User: What is the target, and where is the site?

Expert: It is a Dabb family protein from Oceanispirochaeta. The site spans a helical surface, including E18, K72 and V76, and a strand carrying R85.

User: Here is the target: MIKHVVMWTLKDKTKAEELKKAIDSMKGKISSLTDIECGINYNENADCDLVLISMHKTRQDLDAYQVDPIHKEVGVLIGGSVSSRHAVDFEY

And the starting antibody Fv: VH: QVQLQESGPGLVKPSQTLSLSCTVSGGSESISKFIWSWIRQYPGKGLEWIGYIYLKRYTNYNPSLKSRITISQHTSENQFSLKLNSVTVADTAVYYCARHGFLSGDSYDSGIWGQGTMVTVSS VL: QSVLTQPPSASGSPGQSVTISCTGTSSDIGYYNDVSWYQHHPGKAPKLIISEVSKRPSGVPDRFSGSKSGNTASLTVSGLQAEDEAEYYCSSLDWFGRLVFGGGTKLTVL

Expert: Binder residues are marked HC (heavy chain) or LC (light chain), numbered sequentially along each; unmarked residues are the target's. All structures and binding changes here are computed predictions, not measurements.

User: HC G105 grazes P69, LC W95 rests against R85, and LC F96 contacts V82 and hydrogen-bonds to G80 through its backbone. Is binding worse or better with HC G105M, LC W95E and LC F96H?

Expert: Far worse than the start, by prediction. No reliable pose emerges. Removing two large hydrophobic side chains beside the strand may be responsible.

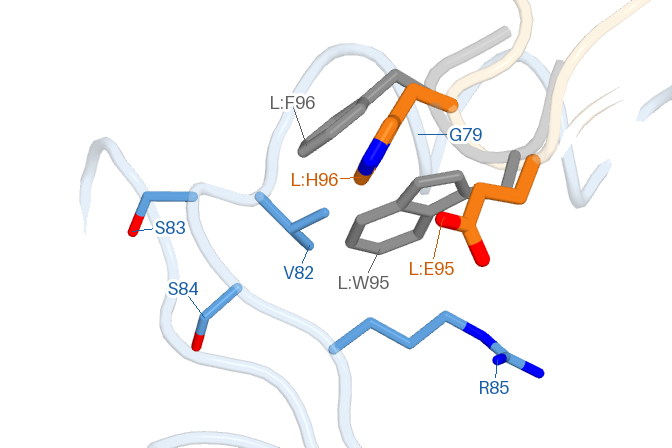
LC F96H and W95E overlaid on the earlier pose near V82 and R85, with old side chains gray, new ones orange and target residues blue. Throughout, dashed lines are the polar contacts of just the one model drawn; some don't hold up in repeat predictions, and the text doesn't count them.

User: LC Y31 lies against R85 and hydrogen-bonds to it, while LC L93 skims V76. Describe how the LC Y31L, L93Y and F96L mutant binds compared with the start.

Expert: It is predicted to bind far more weakly, with no dependable placement. Leucine cannot replace tyrosine's hydrogen bond, which may contribute.

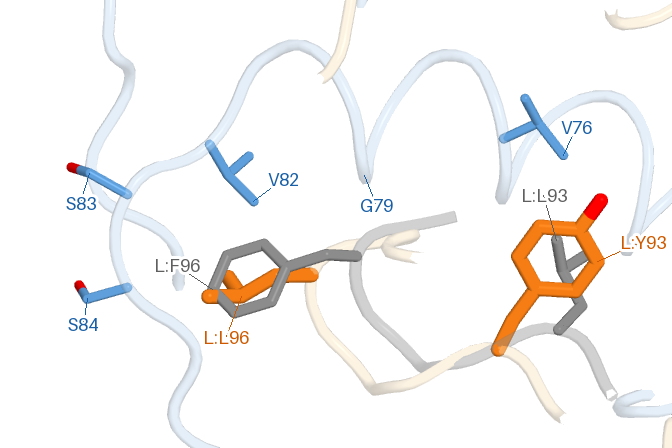
LC F96L and L93Y near V76 and V82.

User: HC F102, in CDR-H3, lightly touches K72 and V76. Does HC F102N with LC F96L enhance affinity?

Expert: No, predicted affinity is diminished. The pose shifts, and HC N102 finds no lasting contact. LC L96 keeps the backbone bond to G80 but loses V82, suggesting that bond alone is insufficient.

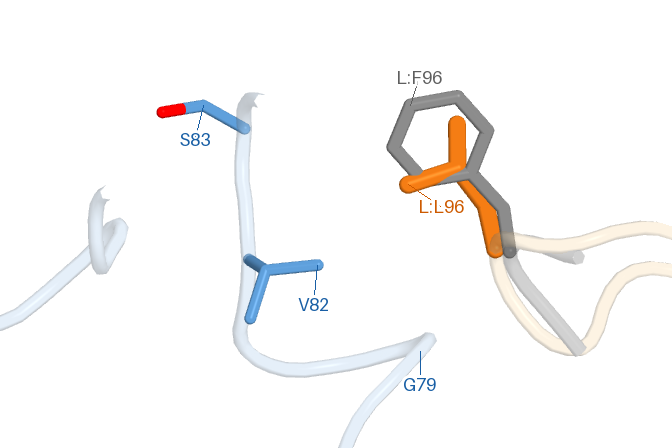
LC F96L near G79, V82 and S83.

User: In CDR-H2, HC Y54 hydrogen-bonds to E73 and HC N60 sits against G80. Is binding worse or better with HC Y54K, HC N60T and LC F96L?

Expert: Much worse in the prediction, and the pose is uncertain. Lysine could in principle pair with E73, but any such benefit fails to rescue this combination.

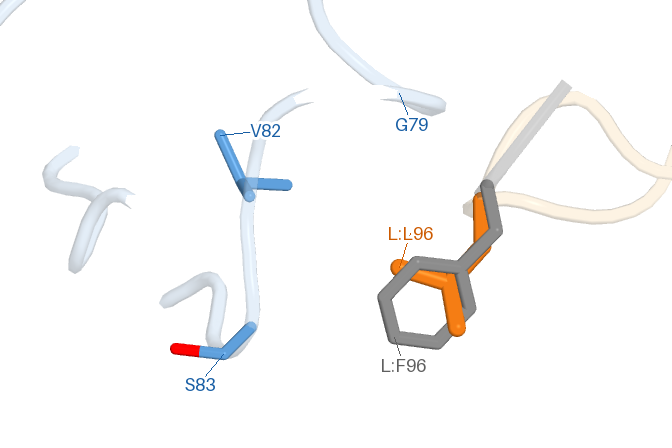
LC F96L overlaid on the earlier pose near G79, V82 and S83.

User: Those HC residues near E73, K72 and P69 change differently in HC Y54D, F102M and G105A. How does this mutant compare?

Expert: Its modelled binding is far weaker, without a credible pose. Aspartate might repel E73, although lysine's mutant also fares badly, so losing the ring is a possible shared cause.

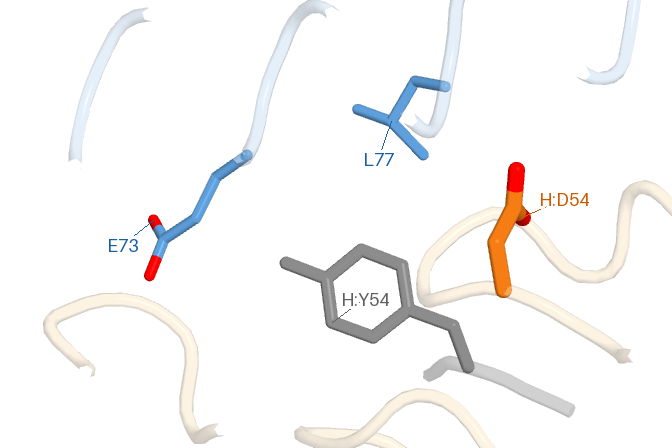
HC Y54D near E73 and L77.

User: LC D34, in CDR-L1, forms a salt bridge with K72. Does LC D34S, with HC Y54P at the E73 contact, enhance affinity?

Expert: No, expected affinity drops sharply, and no convincing complex forms. Serine lacks the charge for K72, and proline cannot donate a hydrogen bond to E73; either could matter.

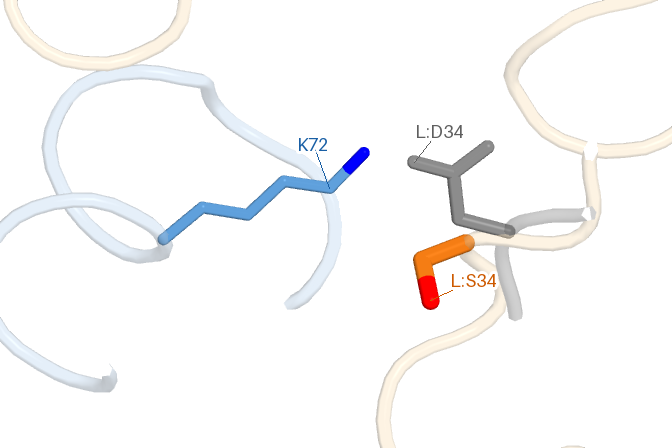
LC D34S near K72.

User: HC L103 leans on E73, while HC S107 has no stable contact. Is binding worse or better with HC L103P and S107Y?

Expert: Neither; it is predicted to be about unchanged. Neither new residue holds the target, but HC F102 settles against K72, perhaps offsetting the loss. The start remains the best design so far.

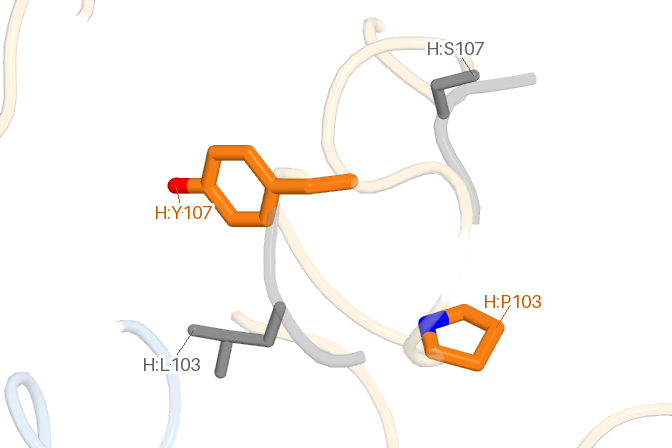
HC L103P and S107Y, with the old binder overlaid on the new pose and no target residue close enough to draw.

User: LC D34N and L93F alter the K72 partner and the residue skimming V76. Describe how this mutant binds.

Expert: Far more weakly, the prediction says, with no trustworthy pose. Asparagine keeps aspartate's size but, like serine, lacks its charge. That hints that charge matters, though the bulkier LC F93 could also interfere.

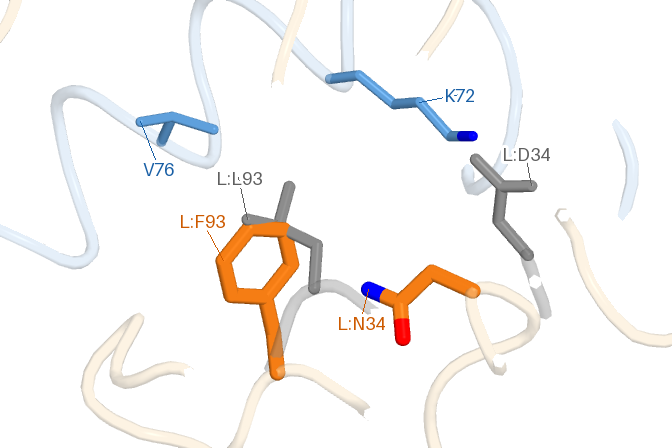
LC L93F and D34N near K72 and V76.

User: LC Y32 lies against K72. Does LC Y32Q, with HC L103F at the E73 contact and LC F96L at V82, enhance affinity?

Expert: No, computed affinity is greatly diminished, and the placement is unreliable. The light chain loses rings at both K72 and V82, plausibly weakening two patches together.

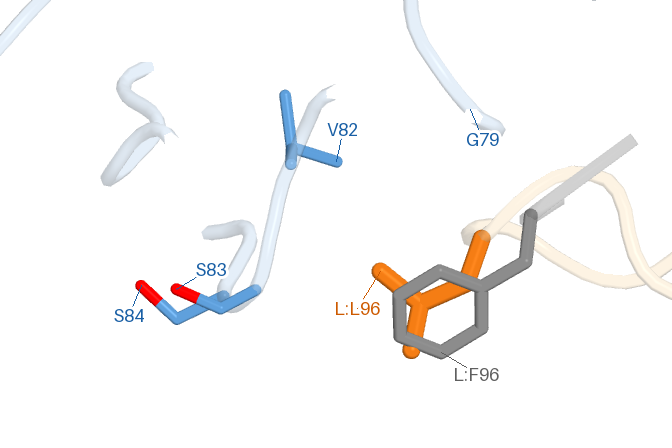
LC F96L near G79, V82, S83 and S84.

User: HC Y58 hydrogen-bonds to E18 and contacts L77, LC W95 rests on R85, and LC G97 brushes G79. Is binding worse or better with HC Y58N, LC W95E and LC G97A?

Expert: Better, by prediction, and all three substitutions carry forward in the best design so far. HC N58 keeps L77 but releases E18. LC E95 adds a salt bridge to R85, and LC A97 fits against V76 and G79. LC F96 gives up its G80 bond while gaining S84 and R85. Charge pairing and closer packing may both help, but LC W95E also appears in the first mutant, so it guarantees nothing alone.

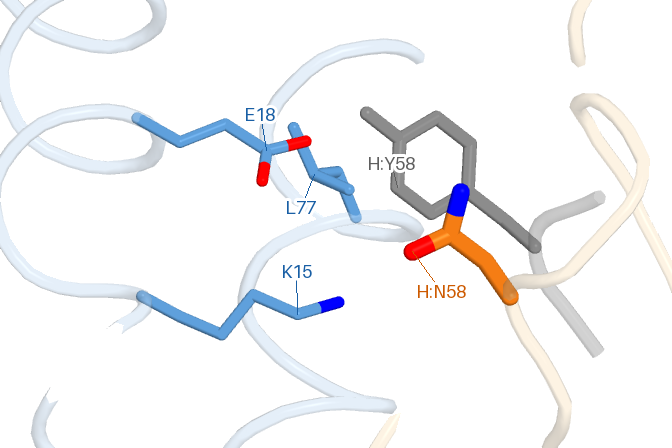
HC Y58N near K15, E18 and L77.

User: LC E95 now pairs with R85, and LC F96 covers V82, S84 and R85. How does LC E95S with F96K compare with the best design so far?

Expert: It is expected to bind far more weakly, and no pose is secure. Removing the acid and placing a positive charge beside R85 probably turns attraction into repulsion.

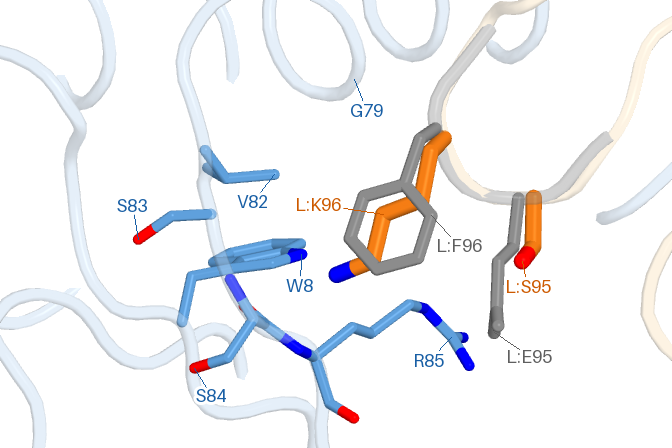
LC F96K and E95S overlaid on the earlier pose near V82, S84 and R85.

User: Neither HC S107 nor LC L99 consistently touches the target. Does HC S107D with LC L99W enhance affinity?

Expert: Yes, predicted affinity is enhanced, and both join the best design so far. Neither new residue makes a steady contact, so the contacts don't explain the gain.

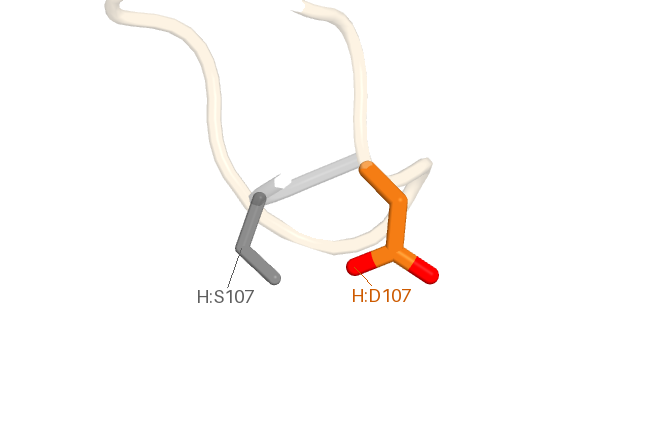
HC S107D, with no target residue close enough to draw.

User: LC Y32 now lies against K72 and G75, LC D34 pairs with K72, and HC S104 makes no lasting contact. Is binding worse or better with HC S104K, LC Y32K and LC D34T?

Expert: Far worse, as modelled. HC K104 reaches E73, but LC K32 only grazes Q66 and H71, and LC T34 disengages. K72 turns to HC D106, HC Y108 and LC E52, leaving HC F102, while HC N58 and N60 lose L77 and G80. Replacement partners apparently cannot make up for the original arrangement.

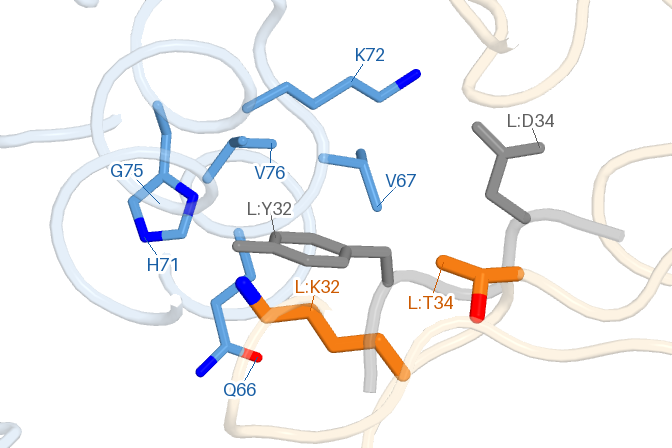
LC Y32K and D34T near Q66, H71 and K72.

User: LC Y31V and Y32H replace the tyrosines on R85 and K72. Describe this mutant's binding against the best design so far.

Expert: It is predicted to be much weaker. Both new residues merely brush Q66. HC Y52 gains V76 and LC E52 pairs with K72, but HC N58, N60 and F102 lose L77, G80 and V76, respectively. The tyrosines may help position the whole Fv.

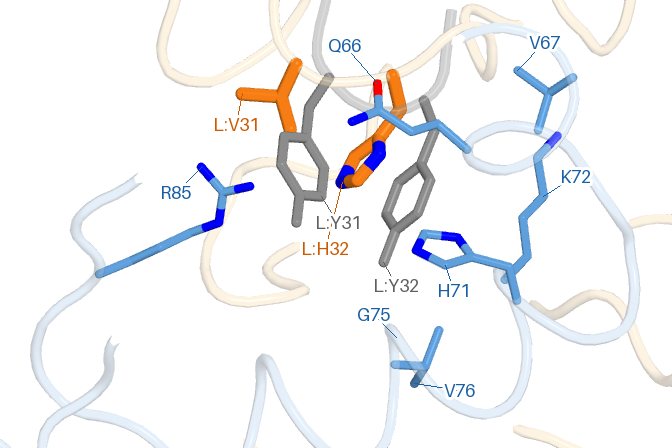
LC Y32H and Y31V near Q66, K72 and R85.

User: HC F102 now rests on K72 and V76, LC Y31 holds R85, and LC N33 skims V67. Does HC F102P with LC Y31R and N33Q enhance affinity?

Expert: No, it is greatly diminished in the prediction. LC Q33 meets V67, but HC P102 loses contact, and LC R31 sits near R85, where like charges probably repel. HC I35, N58 and N60 also leave V76, L77 and G80.

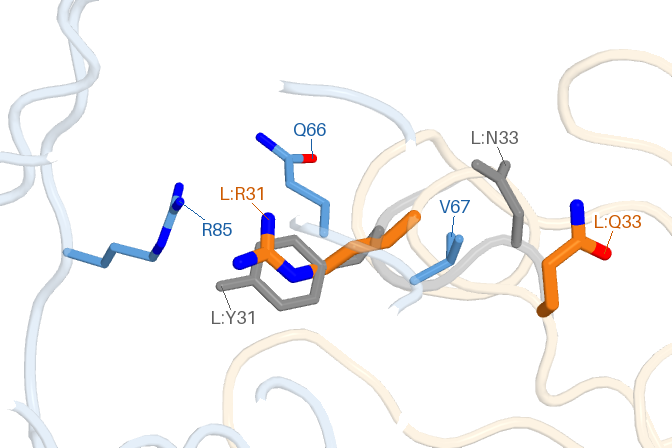
LC Y31R and N33Q near Q66, V67 and R85.

User: LC Y31 and F96 both contact R85. Is binding worse or better with LC Y31D and F96H?

Expert: Far worse, by prediction, with no believable pose. Aspartate complements arginine's charge, but it is short, and histidine is smaller and more polar than phenylalanine. This patch seems to need broad packing too.

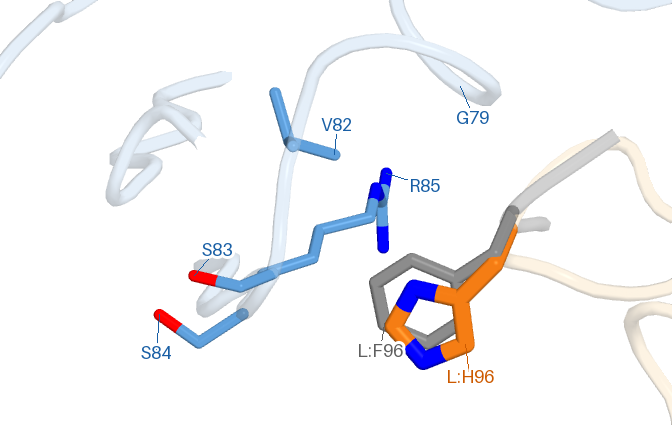
LC F96H overlaid on the earlier pose near V82, S84 and R85.

User: Which design is best overall?

Expert: The one combining HC Y58N and S107D with LC W95E, G97A and L99W. Its predicted binding is far better than the start's, with a confidently modelled interface.

Its sequence is: VH: QVQLQESGPGLVKPSQTLSLSCTVSGGSESISKFIWSWIRQYPGKGLEWIGYIYLKRNTNYNPSLKSRITISQHTSENQFSLKLNSVTVADTAVYYCARHGFLSGDDYDSGIWGQGTMVTVSS VL: QSVLTQPPSASGSPGQSVTISCTGTSSDIGYYNDVSWYQHHPGKAPKLIISEVSKRPSGVPDRFSGSKSGNTASLTVSGLQAEDEAEYYCSSLDEFARWVFGGGTKLTVL

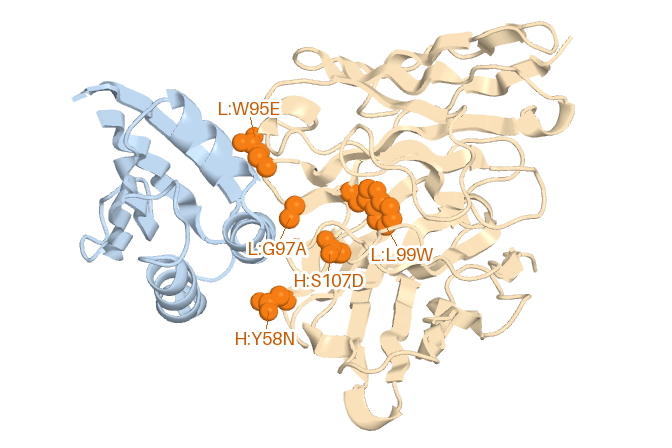
The final complex, with the target pale blue, the binder pale orange and side chains that differ from the start as orange spheres.

User: What does this target want from a binder?

Expert: The predictions favor aromatic rings and an acid around each of two basic residues. R85 takes LC Y31, F96 and E95, with LC F96 also covering V82 and S84. K72 takes LC Y32, HC F102 and LC D34.

The V76 and L77 patch suits hydrophobic packing from HC I35, Y54 and F102, plus the small LC A97. At the polar edge, HC R57 pairs with E18, while HC N58 and N60 hydrogen-bond to K15 and K11. HC L103 appears more forgiving, and HC D107 with LC W99 is favored without direct contact.

The predictions argue against positive charges beside R85, neutralizing LC D34, or replacing the rings at LC 31, 32 and 96 or HC 54 and 102. Since every mutant combines substitutions, each position's role remains an inference.